A histidine on one helix, with a tyrosine and a leucine as neighbours, marks this site on a gammaproteobacterial protein annotated as inosine monophosphate dehydrogenase, possibly a single domain of it. Nearby lie an exposed strand edge and acidic loop residues.

Target: MSGVGDYLVAEPVTITADADVYAAVHLILSNQVSGIVVVDHNGMLLGMLSELDCLRAMVTSVYNGGEPGGALVGDIMIKNVVVNRSDENILEVASSMLNDSHRRRPVLDKQGRLTGQITCRQILKAVTKYKE

Starting binder: DKYNEMLKKGKSAEYKGYTYKSVDVKISGDTAVVTFYAKRNNSDRAFYTTYRFKKDDDGNWYSFFNQ

A model of the two together, with the target as the first chain:
């Protein structure tokens, strides 16, 4: 087992920050993912947004008398995102993800552009040599 | 091949109450990165989303966002 890039760069679902939570939930549900990556128009990472983050935002909006999905992605996204690179050691990345309780992390190139993501699922596939 | 038309810049499709239009397509070998301009039907609020596709051994494009 070697670097992240050898086995585990999943194709992330992305959204722009000017979308609303309705759009984010649409992408999460329609693509059957538990999280999405927020990027600017140049593909640079701005944040991440999980299904739990969307649920929290929807509940907060309703309690404040607003539309469930009316908040903007840019206003509710997680901005302090831990990222990885494709040349990092996969076991060290997995240990770090466990320590931080992260189920997914963006993978960036040296210029900071989003090139993929790593997920617990992809790591499990790699370590068990899962086929199919 | 249901994804071939969406890999052509300027094509539109509707999916689950949203209208998607491909506005940027970058193909490199067996990988394609497509940026869509999308909006919920009957709404002025739009957003961009980017999908990555791979071509299988049969020449069919697929997206593998699995979680």
């Amino acid at each position: 087992m070697s670097g992240v890039g050898d086995y585990l760069v999943a194709e992330p679902v992305t959204i722009t920050a000017d979308a609303d939570v309705y759009a984010a939930v649409h992408l999460i549900l329609s693509n059957q993912v538990s999280g999405i990556v927020v990027v600017d128009h140049n593909g640079m990472l701005l944040g991440m947004l999980s299904e739990l983050d969307c649920l929290r935002a929807m509940v907060t909006s309703v309690y404040n008398g607003g539309e469930p999905g009316g908040a903007l992605v840019g206003d509710i996204m997680i901005k302090n995102v831990v990222v990885n690179r494709s040349d990092e050691n996969i076991l060290e990345v997995a240990s770090s993800m466990l320590n931080d309780s992260h189920r997914r992390r963006p993978v960036l190139d040296k210029q900071g552009r989003l090139t993929g993501q790593i997920t617990c699922r992809q790591i499990l596939k790699a370590v068990t040599k899962y086929k199919e | 091949d249901k994804y071939n038309e969406m890999l052509k810049k300027g094509k539109s499709a509707e999916y689950k109450g949203y209208t998607y239009k491909s506005v940027d397509v970058k193909i490199s070998g067996d990988t394609a990165v497509v940026t869509f301009y999308a909006k919920r039907n009957n709404s002025d609020r739009a957003f961009y989303t980017t999908y990555r596709f791979k071509k299988d051994d049969d020449g069919n494009w697929y997206s593998f966002f699995n979680q």

Structures and binding effects alike are computed, not measured, with each outcome resting on a model's score for the interface. Every design is made from the current lead, initially the starting binder, and compared with it. All swaps are in the binder.

## R52G

The binder's R52, on its fourth strand, packs against the target's E11 and forms a salt bridge with it. R52G is predicted to be neutral and is not kept. Glycine hardly reaches E11, but the binder's V33 now packs there, so the charge pair seems dispensable.

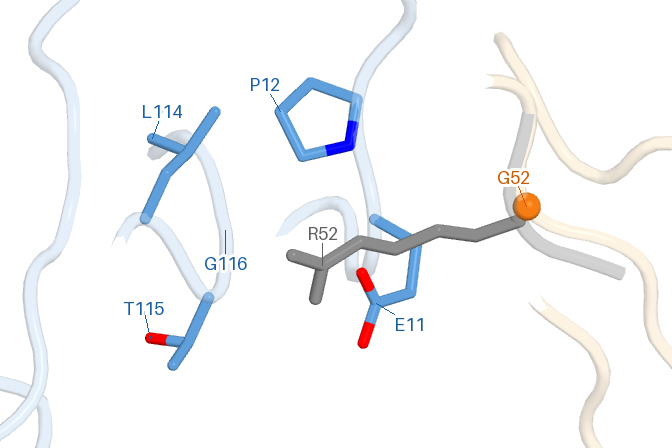
R52G near the target's E11 and P12, with the old side chain gray, the new one orange and target residues blue. In every panel, a dashed line is a polar contact in that particular model; only those that persist from model to model count as bonds in the text.

## T49Q

On the same strand, T49 hydrogen-bonds to the backbone of the target's T14. With T49Q, predicted binding is far weaker, and no reliable pose emerges. A short, branched threonine probably fits between the chains where the longer glutamine cannot.

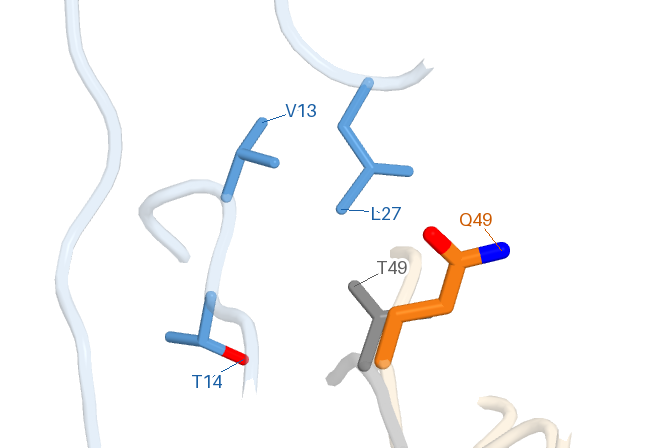
T49Q with the target's V13, T14 and L27.

## T50E

Next door, T50 uses its backbone to hydrogen-bond with the target's T14. T50E makes the modelled interaction weaker. That bond survives, but the binder's Y51 stops packing on the target's N31. Glutamate favors strands less than threonine does and may unsettle this one.

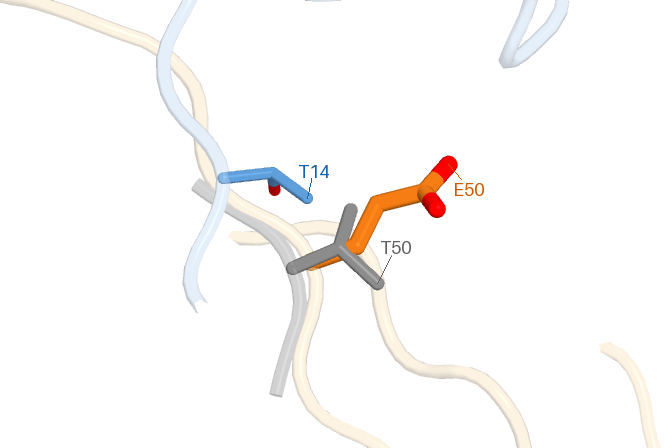
T50E beside the target's T14.

## Y20P

Y20, on the binder's second strand, hydrogen-bonds to the target's helical histidine, H26. Y20P is predicted to be strongly deleterious, leaving the binder's placement uncertain. Proline cannot make that bond, and it may also distort the strand.

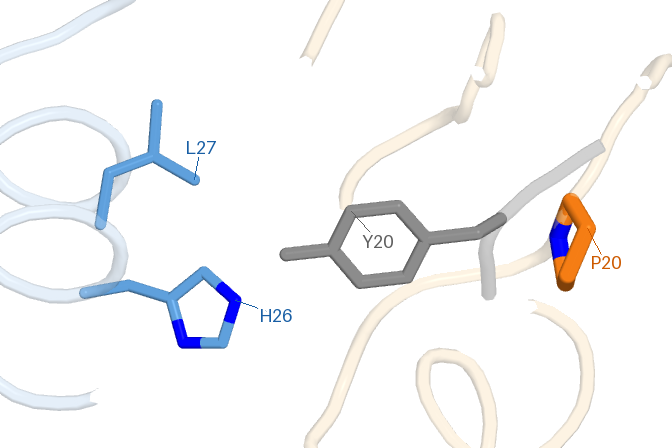
Y20P, laid onto the earlier design's pose, near the target's H26 and L27.

## Y20W

Y20W replaces the same partner of the target's H26 with a larger aromatic. This design is far inferior by the score and has no trustworthy pose. Aromatic character alone seems insufficient; tyrosine's size and hydroxyl position probably matter.

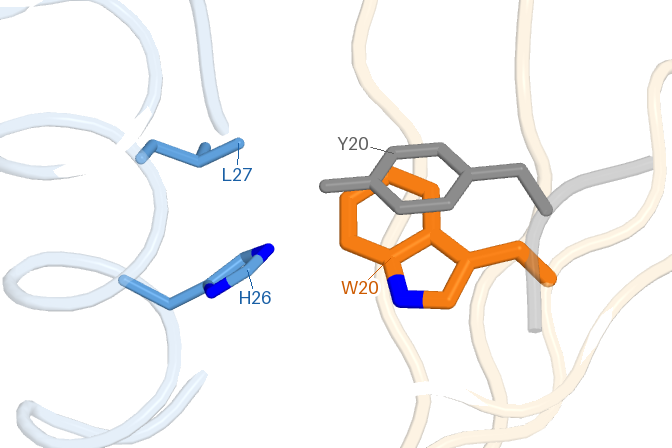
Y20W next to the target's H26 and L27.

## R45Y

R45, in a binder loop, lies against the target's D20 and forms a salt bridge with it. After R45Y, the modelled interaction gets much weaker, with no dependable docking. Lost charge or a stiff, bulky ring could be responsible, and this swap cannot separate the two.

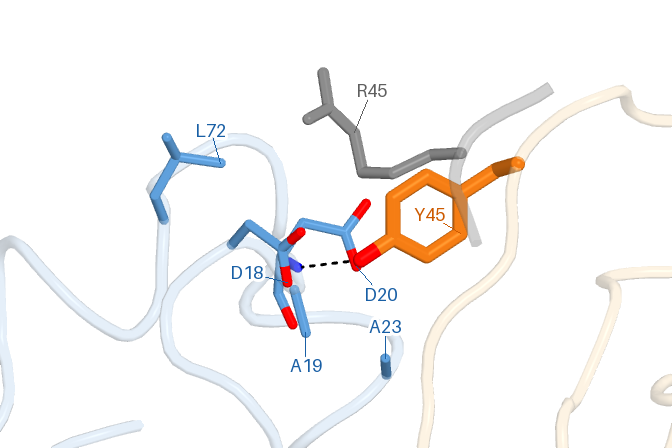
R45Y among the target's D18, A19 and D20.

## R40H

From the third strand, the binder's R40 also pairs with the target's D20 and packs on Y22. R40H is predicted to impair binding. Histidine makes no lasting contact, and the binder's R45 loses its salt bridge too. A shorter, mostly uncharged side chain probably cannot serve the aspartate from here.

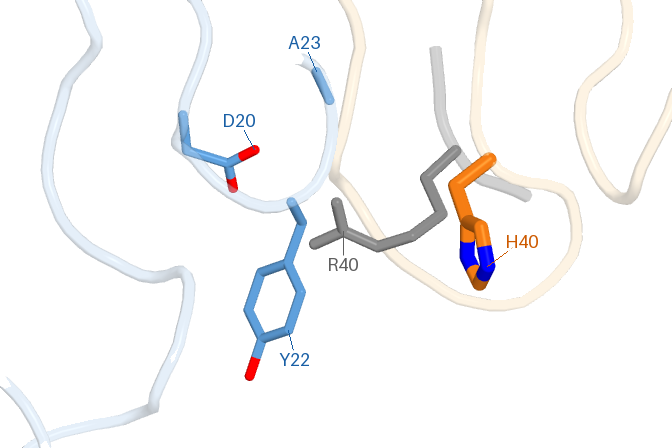
R40H with the target's D20, Y22 and A23.

## F65V

The binder's loop residue F65 rests on the target's V13 and N31. F65V leaves predicted binding about the same, and the current lead stands. Valine retains V13 but not N31, suggesting that the full ring is unnecessary.

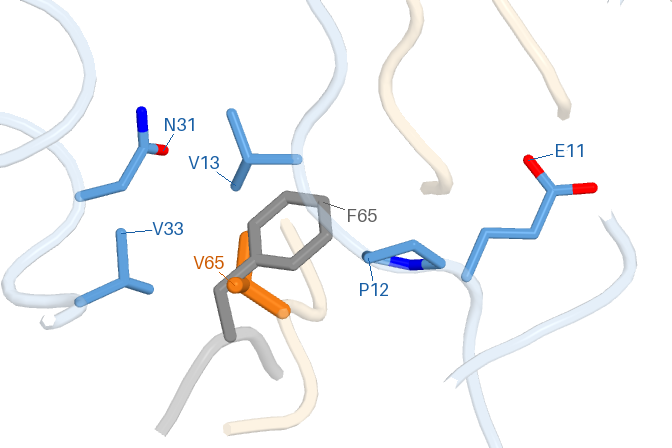
F65V near the target's V13, N31 and V33.

## Y20F/F47L

This design alters both Y20, bonded to the target's H26, and fourth-strand F47, nestled among the target's I15, A19, A23 and L27. Together the swaps are predicted to impair binding severely, and the pose becomes unreliable. Removing the hydroxyl, shrinking the hydrophobic anchor, or both could explain it.

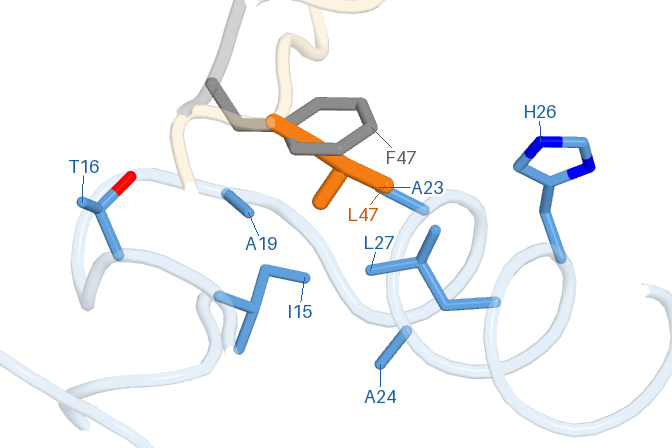
F47L, laid onto the earlier design's pose, among the target's I15, A19, A23 and L27.

## R45M

R45M exchanges the loop arginine that pairs with the target's D20 for an uncharged, flexible chain. Predicted binding is stronger, and this becomes the current lead. Methionine packs on the target's A19 as well as D20. Since tyrosine fared so poorly here, a slender shape appears to matter more than charge.

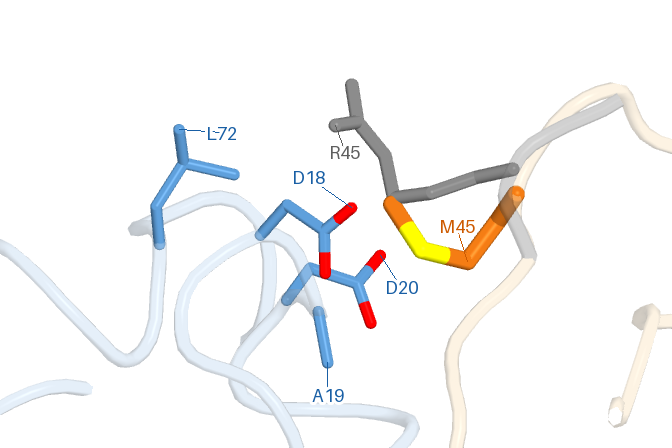
R45M beside the target's A19 and D20.

## R52Y/N66R

In the current lead, R52 pairs with the target's E11, packs on T115 and bonds to the L114 backbone, while the binder's loop residue N66 only grazes the target's K125. R52Y/N66R is level by the score and is set aside. Tyrosine packs on E11 and P12, perhaps offsetting the lost polar contacts, and the new arginine finds no stable partner.

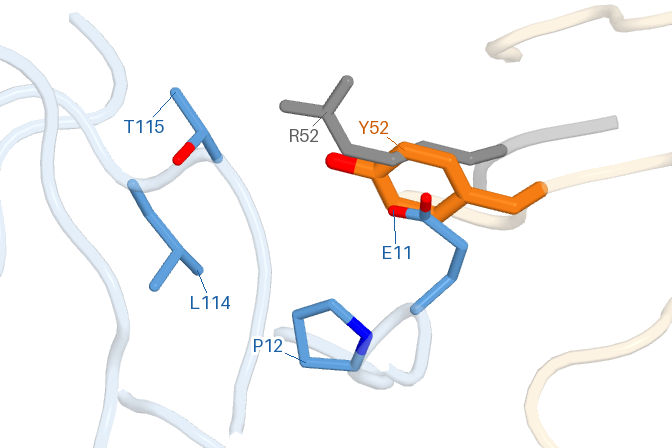
R52Y with the target's E11, P12, L114 and T115.

## Y51W

Y51, on the fourth strand, packs against the target's N31 and hydrogen-bonds to it. Y51W is predicted to be beneficial and is carried forward. Tryptophan gives up the bond but covers both L27 and N31, while the binder's T50 gains a backbone-to-backbone bond with the target's T14. The broader ring probably seats the strand better against the helix.

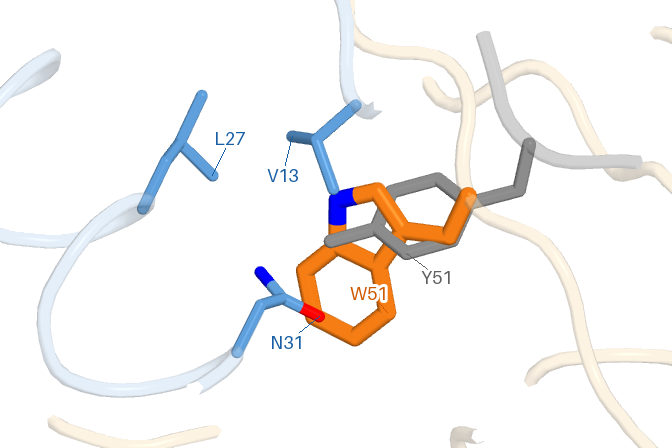
Y51W near the target's V13, L27 and N31.

## R52W

The binder's R52 now only packs on the target's E11. With R52W, the modelled interaction is essentially unchanged, so arginine stays. Tryptophan adds the target's A10 to no evident advantage. Like glycine and tyrosine before it, it points to a permissive position.

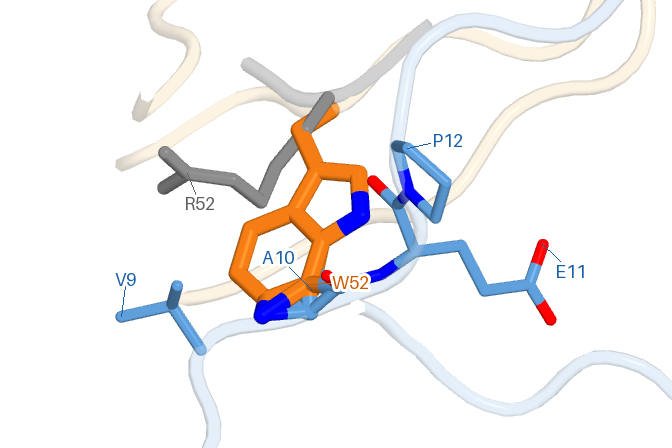
R52W alongside the target's A10 and E11.

## Y18Q

Y18, on the second strand, packs against the target's H26. Y18Q makes predicted binding much weaker. Glutamine does hydrogen-bond to H26, but the binder's Y15 and K16 lose the target's S30, and F47 loses L27. The new bond seems a poor substitute for a broad ring that supports neighbouring packing.

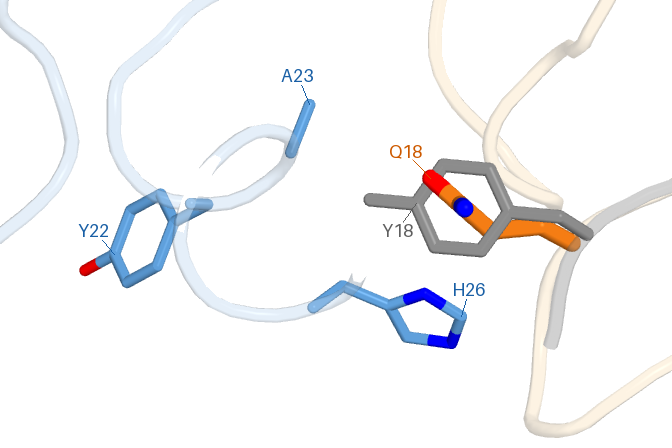
Y18Q with the target's Y22, A23 and H26.

## Y48R/F65A

The binder's Y48 pairs its backbone with the target's T16 and packs on T16 and H41; F65 now covers the target's V13, N31 and V33. Y48R/F65A is superior by the score and becomes the current lead. Arginine keeps the backbone bonds and the H41 contact, alanine scarcely touches the target, and the binder's S63 gains a hydrogen bond to N31. The contacts do not clearly explain the gain, and neither swap can be credited alone.

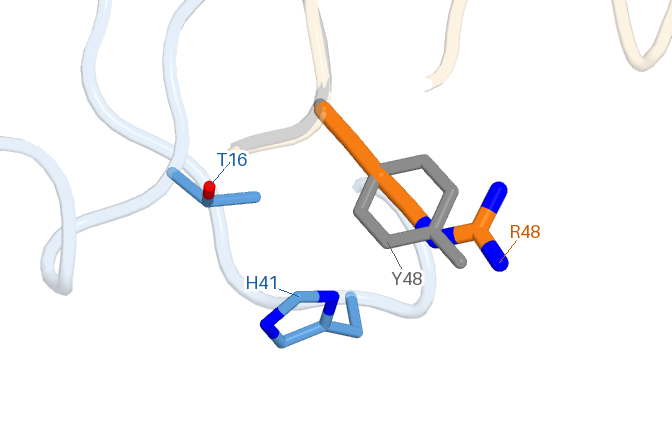
Y48R beside the target's T16 and H41.

## Y18H/Q67K

Y18 still lies on the target's H26, while the binder's terminal Q67 packs on the target's V33 and hydrogen-bonds to S34 and T119. Y18H/Q67K is predicted to be deleterious and is dropped. Histidine retains the H26 contact, and lysine shifts to the target's Q32. Either the smaller ring or the displaced tail could be the cause.

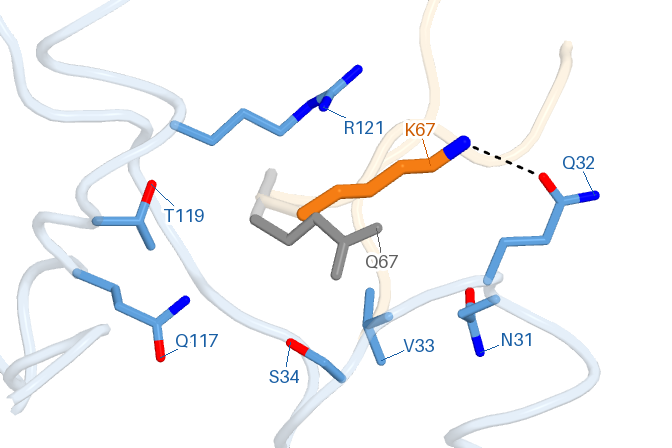
Q67K near the target's Q32, V33, S34 and T119.

## S63P

S63, on the binder's fifth strand, hydrogen-bonds to the target's N31. S63P is predicted to improve binding and is kept. Proline only brushes the target's S30 and N31, but the backbone of the binder's N66 gains a bond to the target's Q122. A stiffer chain may help position the tail.

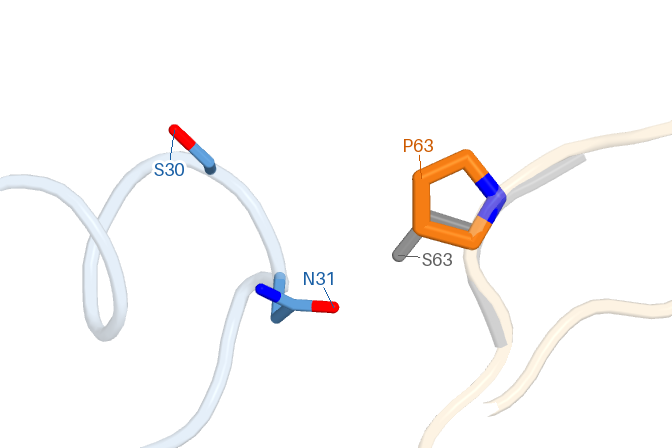
S63P next to the target's S30 and N31.

## What the target asks for

The best design carries R45M, Y48R, Y51W, S63P and F65A. It is far superior to the start by the score, and its interface is predicted with confidence.

Final binder: DKYNEMLKKGKSAEYKGYTYKSVDVKISGDTAVVTFYAKRNNSDMAFRTTWRFKKDDDGNWYPFANQ

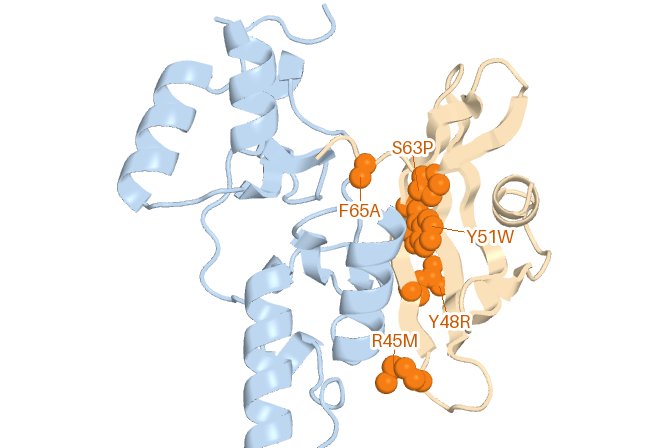
The final complex, with the target pale blue, the binder pale orange and side chains that differ from the start as orange spheres.

The predictions favor a binder strand whose backbone pairs with the target's T14 and T16, with threonines at binder positions 49 and 50. That strand also presents F47, never swapped alone, to the hydrophobic patch of I15, A19, A23 and L27, and a broad W51 to L27, S30 and N31. The target's H26 is best served by two binder tyrosines, Y18 for packing and Y20 for hydrogen bonding. Around the target's D20, the models prefer arginine at binder position 40 for the salt bridge and a flexible methionine at 45 for packing.

The margins are more forgiving: binder position 52 accepts very different side chains, 65 can be small, and proline suits 63. The predictions argue against lengthening the binder's threonines at 49 and 50, replacing either tyrosine facing H26, shortening R40 or putting a bulky ring at 45.